# Redesigning a nanobody surface against a bacterial ester cyclase

The target is an ester cyclase from Bacteria, and the sequence shown may be only one domain of it. The binder is a nanobody, a single antibody domain of 120 residues that meets its target mainly through three loops, CDR1, CDR2 and CDR3. Residues in both chains are numbered sequentially along the sequences shown, not by an antibody scheme.

Target sequence: MSSNLEGNKALGRRFFAAIESGNFSVFDEIVTQDYDDHLAGQGRGREALKQYFAGLHSAFADLKLPISAIVAEGDQVAVLNAVRGTHKGDFAGVKATGREINTMAFRLYRIENGHLAEHWEVADFSTLMQQLQG

Starting nanobody: QVQLQESGGGLVQPGGSLRLSCAASGLISRLALYSWYRQAPGKERELVATTFVAGDVEQYADSVKGRFTISRDNAKNTVSLQMNSLKPEDTAVYYCNLATIRRGKLYQYWGQGTQVTVSS

Folding the sequences together gives this model.
Amino acid sequence: MSSNLEGNKALGRRFFAAIESGNFSVFDEIVTQDYDDHLAGQGRGREALKQYFAGLHSAFADLKLPISAIVAEGDQVAVLNAVRGTHKGDFAGVKATGREINTMAFRLYRIENGHLAEHWEVADFSTLMQQLQG
Amino acid sequence: QVQLQESGGGLVQPGGSLRLSCAASGLISRLALYSWYRQAPGKERELVATTFVAGDVEQYADSVKGRFTISRDNAKNTVSLQMNSLKPEDTAVYYCNLATIRRGKLYQYWGQGTQVTVSS
Repeated sequence: MSSNLEGNKALGRRFFAAIESGNFSVFDEIVTQDYDDHLAGQGRGREALKQYFAGLHSAFADLKLPISAIVAEGDQVAVLNAVRGTHKGDFAGVKATGREINTMAFRLYRIENGHLAEHWEVADFSTLMQQLQG
Repeated sequence: QVQLQESGGGLVQPGGSLRLSCAASGLISRLALYSWYRQAPGKERELVATTFVAGDVEQYADSVKGRFTISRDNAKNTVSLQMNSLKPEDTAVYYCNLATIRRGKLYQYWGQGTQVTVSS
């Protein structure tokens, strides 16, 4: 059944737009309450997700997550995106440096009843830390 | 289970070219990511280039942009890295990586690596 693949991709795009704008109330419409994020150190659930991205906005000014590719298959959506911003606050134990970041992330989401329900990520953390440390 | 085999490394002079290839065995999801990493002696492994299995999208490390090109042939389950205008600082072991998710778990598969040496 492929009838909702475009809808699932649109859900992914709406999620990324909400992250970039800092409008996390959108998560109440599109993310499940018990959202299962497999990224280590993350709290579970929608409210923890809001807190995580609020922290990311505190660490990086002008945060952008441009999508390079988005593909849907079954109940899953895969996203390849850049992570861009200016390092203005504490992140991963590094105080603000004013440096620009530009790195890559690969993300997979499971969709449940029109909501993002589960997430996995491969991020280029090594490049990010190198960019912060100069 | 996926297995990766790199080939194409070698010794070249500065300004030369090499083409690395990586053959993947097993079933590859459309929701997977091919990457090339490299590791020079005494340095951390770093991402060089990446491409999405299901899309015509590539990303590159700043140090190789404009010189390296990643490409894939999904019918043959291969990913390649064309490396032009090679410099001594490109000397490293280059590794093929595939990231995919099966039954709710992230798997990454690594090749054994192929040596690239750029020396006059």

The site on the target is mostly a strand surface. Its greasy part includes A69, V71, A78, L80, A82, M104, F106, L108 and V122, with the broad aromatic ring of W120 nearby. Polar groups are mixed in: S68, Q76, N102, T103, R107 and E121 on strands, D124 in a loop, and S126, T127 and Q130 on a helix.

Every structure and every outcome here comes from a structure prediction model. Nothing has been measured in an assay, and whether any of these nanobodies really binds is unknown.

In the starting model, the binder's L31, L33 and F52 cover the greasy strands. Its Q59 hydrogen-bonds to the target's S68, and its CDR3 lies near L108, W120 and V122. Each variant below is compared with the template, meaning the best design up to that point. The starting nanobody is the first template.

## I101→L

I101 sits in CDR3, where its side chain rests against the target's L108 and W120. Leucine has the same number of carbons and the same greasy character, but branches at a different point.

The variant is favored by the calculation, so L101 enters the template. In the new model L101 touches W120 but not L108, while the binder's F52 in CDR2 picks up V79. One contact is exchanged for another, and the contacts alone don't explain the gain.

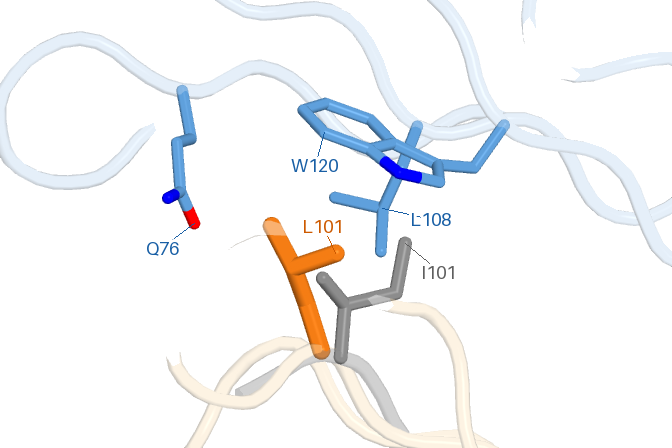
Close-up of I101→L with the old side chain in gray, the new one in orange, and target residues Q76, L108 and W120 in blue. These views use one predicted model apiece and draw its polar contacts as dashes; the discussion ignores those that don't recur across predictions.

## Q59→R

Q59 is in CDR2. In the template it hydrogen-bonds to the target's S68 and also lies against S68, L80 and M104. Arginine is longer and carries a positive charge.

By the score this variant is superior to the template, and R59 is carried forward. The hydrogen bond to S68 remains, as do the contacts with L80 and M104, and R59 now reaches A82 as well. Elsewhere, the binder's L106 gains a contact with E121. A likely reason for the gain is length: arginine can keep the polar contact and still cover more of the strand surface.

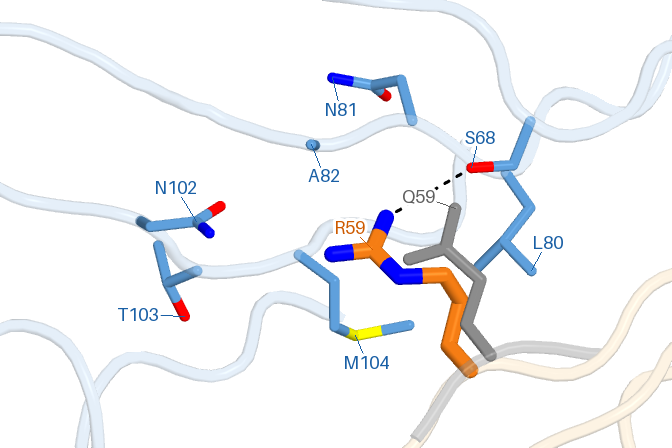
Close-up of Q59→R, with target residues S68, L80, N81, A82, N102, T103 and M104 drawn.

## V57→I with Y107→D

Two swaps arrive together. V57, in CDR2, touches the target's S68 and A69. Y107, in CDR3, has no lasting contact with the target. The first swap adds one carbon to a greasy side chain, and the second replaces a large aromatic residue with a small, negatively charged one.

The pair is strongly disfavored by the calculation, and the template is unchanged. Yet I57 keeps both of V57's contacts and adds L80, and D107 stays clear of the target just as Y107 did. The binder's L101 gains Q76, while T50 loses L80. Such small shifts don't account for so large a drop, and the pair can't show which swap matters more.

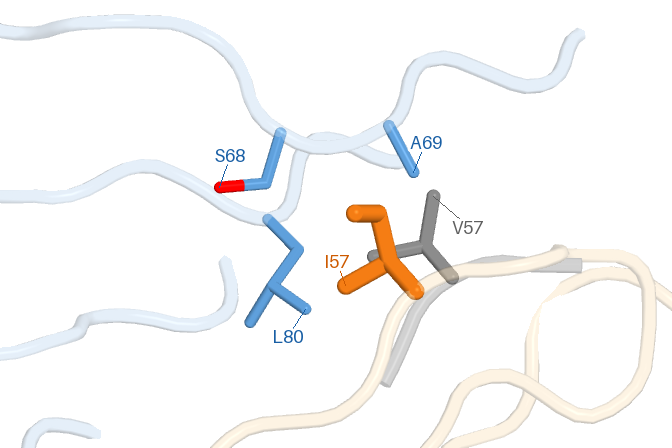
Close-up of V57→I, with target residues S68, A69 and L80 drawn.

## L101→I with R102→Y

This variant returns position 101 to isoleucine and also changes its neighbor. In the template, L101 touches the target's L108 and W120, while R102 makes no steady contact. Tyrosine would replace the positive charge at 102 with an aromatic ring.

The result is inferior by the score, and the template stands. I101 keeps L108 but loses W120, and Y102 makes no steady contact. The lost contact is the visible difference at the interface, but with two swaps made at once it can't be named as the cause.

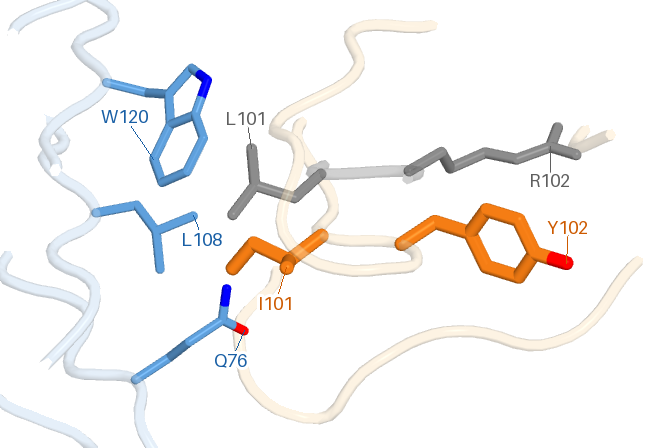
Close-up of L101→I and R102→Y, with target residues Q76, L108 and W120 drawn.

## V57→I with R102→Y

Here the CDR2 swap V57→I is paired with the CDR3 swap R102→Y. As before, V57 lies against the target's S68 and A69, and R102 touches nothing steadily.

The calculation disfavors this pair by a wide margin, so neither swap is kept. In the model I57 has the same two contacts as valine, Y102 has none, and the binder's F52 even gains V71. The contacts give no explanation for the penalty.

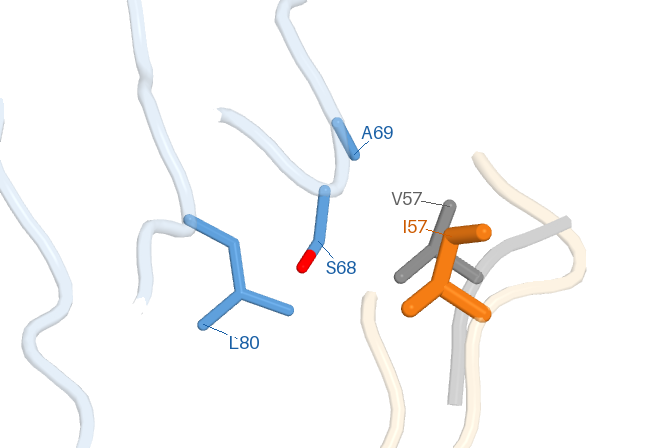
Close-up of V57→I, with target residues S68, A69 and L80 drawn.

## I28→D with V57→I

I28 belongs to CDR1 and has no steady contact with the target. Aspartate would turn this greasy residue into a negatively charged one. V57→I accompanies it, again starting from a valine that touches S68 and A69.

This variant is far inferior by the score, and the template remains. The model doesn't settle on a trustworthy placement for the nanobody, so no new contacts can be read for D28 or I57. Nor can the effects of the two swaps be separated here.

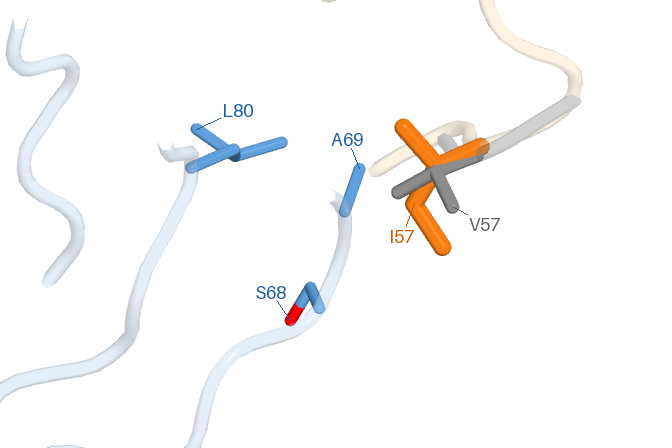
Close-up of V57→I, with target residues S68, A69 and L80 drawn.

## Y107→D

Now the CDR3 swap Y107→D is made alone. The tyrosine has no steady contact with the target to begin with.

The variant is disfavored by the calculation, and Y107 stays. D107 makes no steady contact either, so the loss doesn't come from a broken contact at this position. The effect may be indirect: a large aromatic side chain could help support the loop in a way that a small charged one can't.

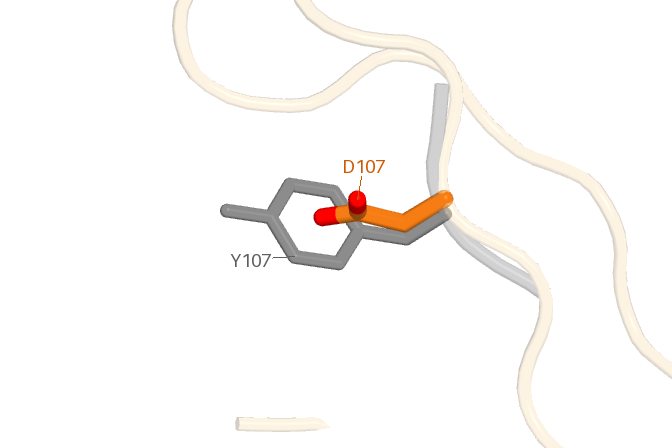
Close-up of Y107→D, with no target residue close enough to be drawn.

## V57→I

This time V57→I stands alone. The valine still rests against the target's S68 and A69, and the swap adds a single carbon.

By the score the variant is inferior by a large margin, and V57 is retained. The model gives no reliable placement, so I57's contacts can't be described. Because nothing else changes, the penalty belongs to this swap in this template. The extra bulk may be hard to fit here, although this is only an inference.

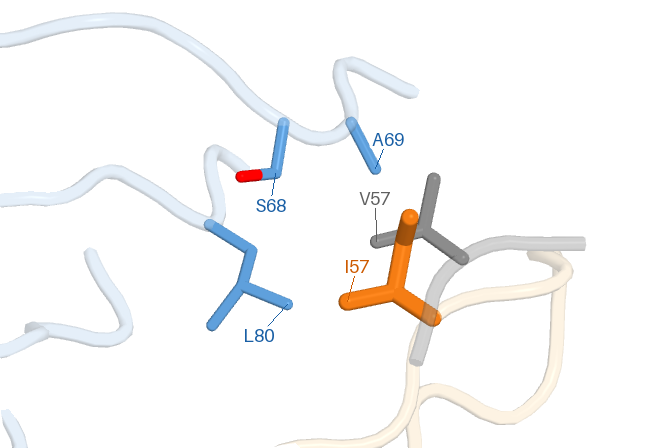
Close-up of V57→I, with target residues S68, A69 and L80 drawn.

## I28→D with L101→I

I28 in CDR1 has no steady contact with the target, while L101 in CDR3 touches L108 and W120. One swap introduces a negative charge, and the other restores the isoleucine of the starting nanobody.

The pair is favored by the calculation, and both residues enter the template. D28 makes no steady contact, and I101 touches L108 only. Changes elsewhere are broader: the binder's V57 gains L80, and R59 gains a side-chain hydrogen bond to the backbone of N102 and a contact with T103. In exchange, R30 loses E73, and L31 loses E73 and Q76. The new polar contact at R59 may contribute to the gain, but credit can't be divided between the two swaps.

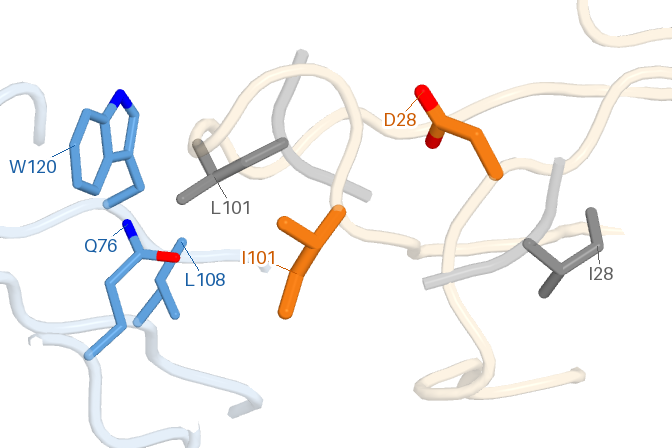
Close-up of I28→D and L101→I, with target residues Q76, L108 and W120 drawn.

## R30→H with L106→Y

In the current template R30, in CDR1, has no steady contact. L106, in CDR3, is a hub that touches the target's F106, R107, L108, W120, E121 and V122. The swaps put histidine at 30 and tyrosine, which is larger and carries a hydroxyl group, at 106.

The variant is strongly disfavored by the calculation, leaving the template as it was. No dependable placement emerges, so the fate of those six contacts is unknown. Tyrosine may be too large or too polar for the space leucine fills, but the pair doesn't isolate that effect.

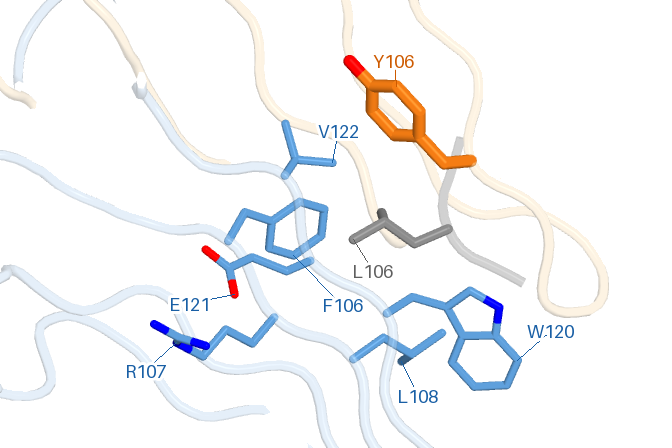
Close-up of L106→Y, with target residues F106, R107, L108, W120, E121 and V122 drawn.

## R30→M with R59→S

R30 again starts without a steady contact. R59, in CDR2, hydrogen-bonds to the backbone of the target's N102 and T103 and lies against T103 and M104. Methionine removes the charge at 30, while serine removes both charge and length at 59.

This pair is far inferior by the score, and both arginines stay. The model again offers no placement firm enough to read contacts from. Serine is probably too short to replace arginine's reach, though the swap at 30 may share the blame.

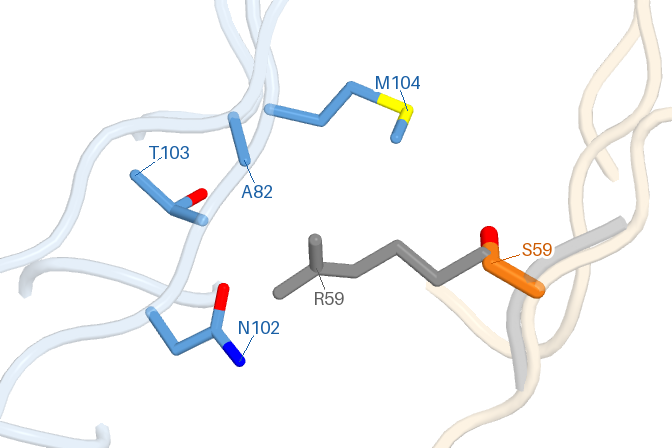
Close-up of R59→S, with the variant laid onto the earlier design's pose and target residues A82, N102, T103 and M104 drawn.

## R102→Y with K105→V

Both swaps are in CDR3. R102 has no steady contact with the target, while K105 lies against W120. Each swap removes a positive charge: tyrosine brings an aromatic ring, and valine a compact greasy side chain.

The variant is superior by the score, and Y102 and V105 join the template. Y102 still makes no steady contact, and V105 keeps W120. The binder's V57 loses S68. An uncharged, greasy residue may suit the aromatic surface of W120 better than lysine does, but the two swaps aren't tested separately.

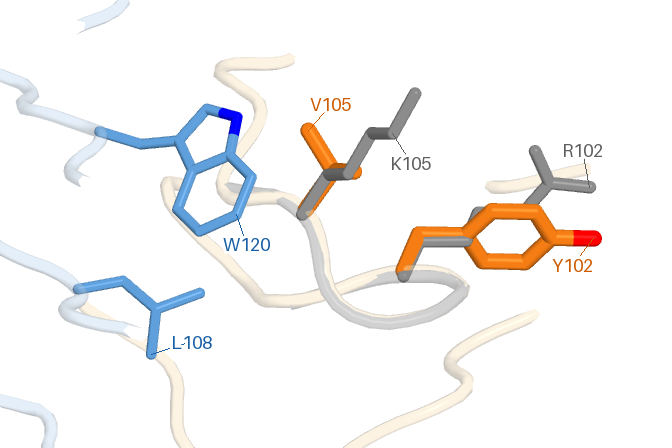
Close-up of R102→Y and K105→V, with target residues L108 and W120 drawn.

## L31→V with V105→W

L31 in CDR1 touches the target's V71, and V105 in CDR3 touches W120. The first swap trims a greasy side chain, and the second installs the largest aromatic one.

The calculation disfavors the pair by a wide margin, and the template holds. With no trustworthy placement, the new contacts can't be read. Tryptophan's bulk may crowd the space beside W120, but the shorter residue at 31 could also contribute.

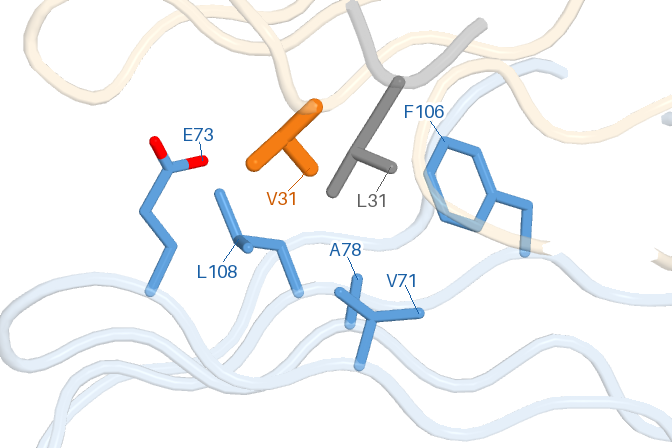
Close-up of L31→V, with target residues V71, E73, A78, F106 and L108 drawn.

## L33→Y with F52→L

These swaps fall in the greasy center of the interface. L33, in CDR1, touches the target's L80 and F106. F52, in CDR2, touches A69, L80 and F106. Tyrosine adds a ring and a hydroxyl group at 33, while leucine removes the ring at 52.

The variant is far inferior by the score, so L33 and F52 remain. The model finds no dependable placement. Changing the size and shape of two neighboring contacts at once may disrupt how the greasy surfaces fit, and the result doesn't show which swap costs more.

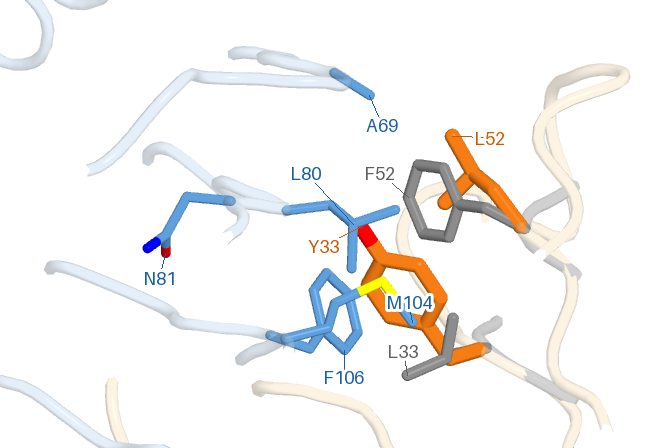
Close-up of L33→Y and F52→L, with the variant laid onto the earlier design's pose and target residues A69, L80, N81, M104 and F106 drawn.

## V57→I in the current template

The CDR2 swap V57→I returns alone, in a template that now has D28, I101, Y102 and V105. Here V57 touches the target's L80.

The variant is neither favored nor disfavored by the calculation: it comes out about level, and the template keeps its valine. I57 touches both S68 and L80. The extra carbon is apparently tolerated in these surroundings, but the added contact brings no clear predicted benefit.

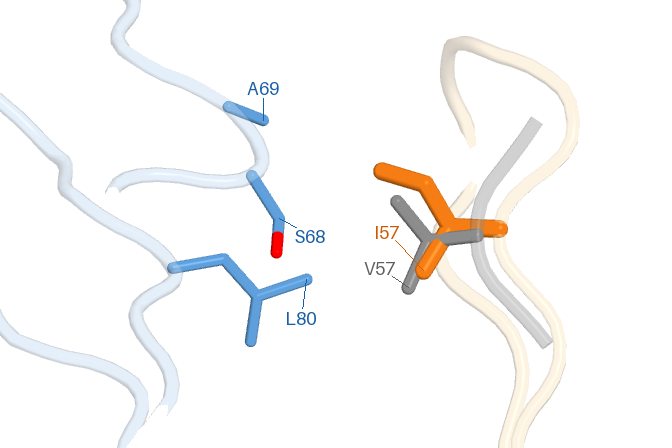
Close-up of V57→I, with target residues S68, A69 and L80 drawn.

## The overall best design

The best design is the template established by R102→Y with K105→V. It differs from the starting nanobody by I28→D, Q59→R, R102→Y and K105→V. Position 101 has gone to leucine and back to isoleucine. By the score the design is far superior to the start, and its modelled interface is confident.

Final nanobody: QVQLQESGGGLVQPGGSLRLSCAASGLDSRLALYSWYRQAPGKERELVATTFVAGDVERYADSVKGRFTISRDNAKNTVSLQMNSLKPEDTAVYYCNLATIYRGVLYQYWGQGTQVTVSS

In this model R59 hydrogen-bonds to N102, both to its backbone and to its side chain. E46 hydrogen-bonds to Q130, while the backbones of L47 and G104 hydrogen-bond to S126 and Q76.

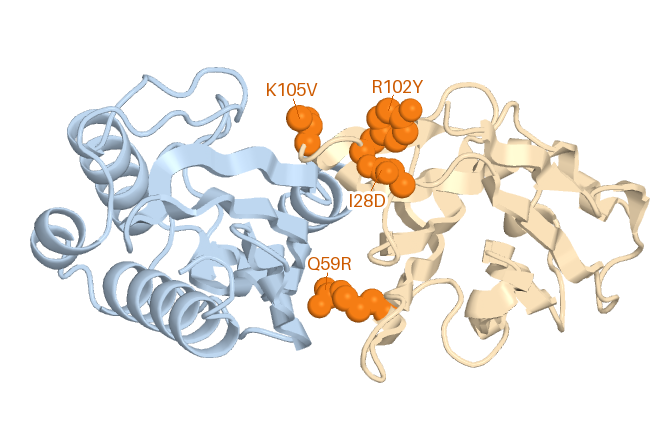
The whole final complex, with the target in pale blue, the binder in pale orange, and the side chains that differ from the start as orange spheres.

## What this target wants from a binder

The predictions favor a greasy core edged with well-placed polar contacts. In the binder, L33 and F52 cover L80 and F106, L31 covers V71, and L106 spans the surface from F106 to V122. Keeping these side chains is the cautious choice. Every variant that alters them is strongly disfavored, but always as part of a pair, so the cost of each swap remains uncertain.

Position 59 favors a long, positively charged side chain that can reach the strand around N102 to M104. The gain from arginine is seen in isolation; the case against serine comes only from a pair.

Beside W120, position 105 appears to suit a compact, greasy residue. Valine is favored together with Y102, and tryptophan is disfavored together with L31→V. Position 101 accepts either isoleucine or leucine, with the preference depending on the rest of the design.

Position 57 teaches caution about context. Isoleucine alone is heavily penalized in one template and level in a later one, so valine is the safer choice. A swap that fails once may deserve another look after its surroundings change.

Residues without target contacts matter too. Y107 is worth keeping, since aspartate is disfavored there even alone. Aspartate at 28 and tyrosine at 102 each appear in both favored and disfavored pairs, so neither has a proven benefit of its own. What the predictions advise against most is disturbing the greasy center, shortening R59, or judging a swap by its contact list alone.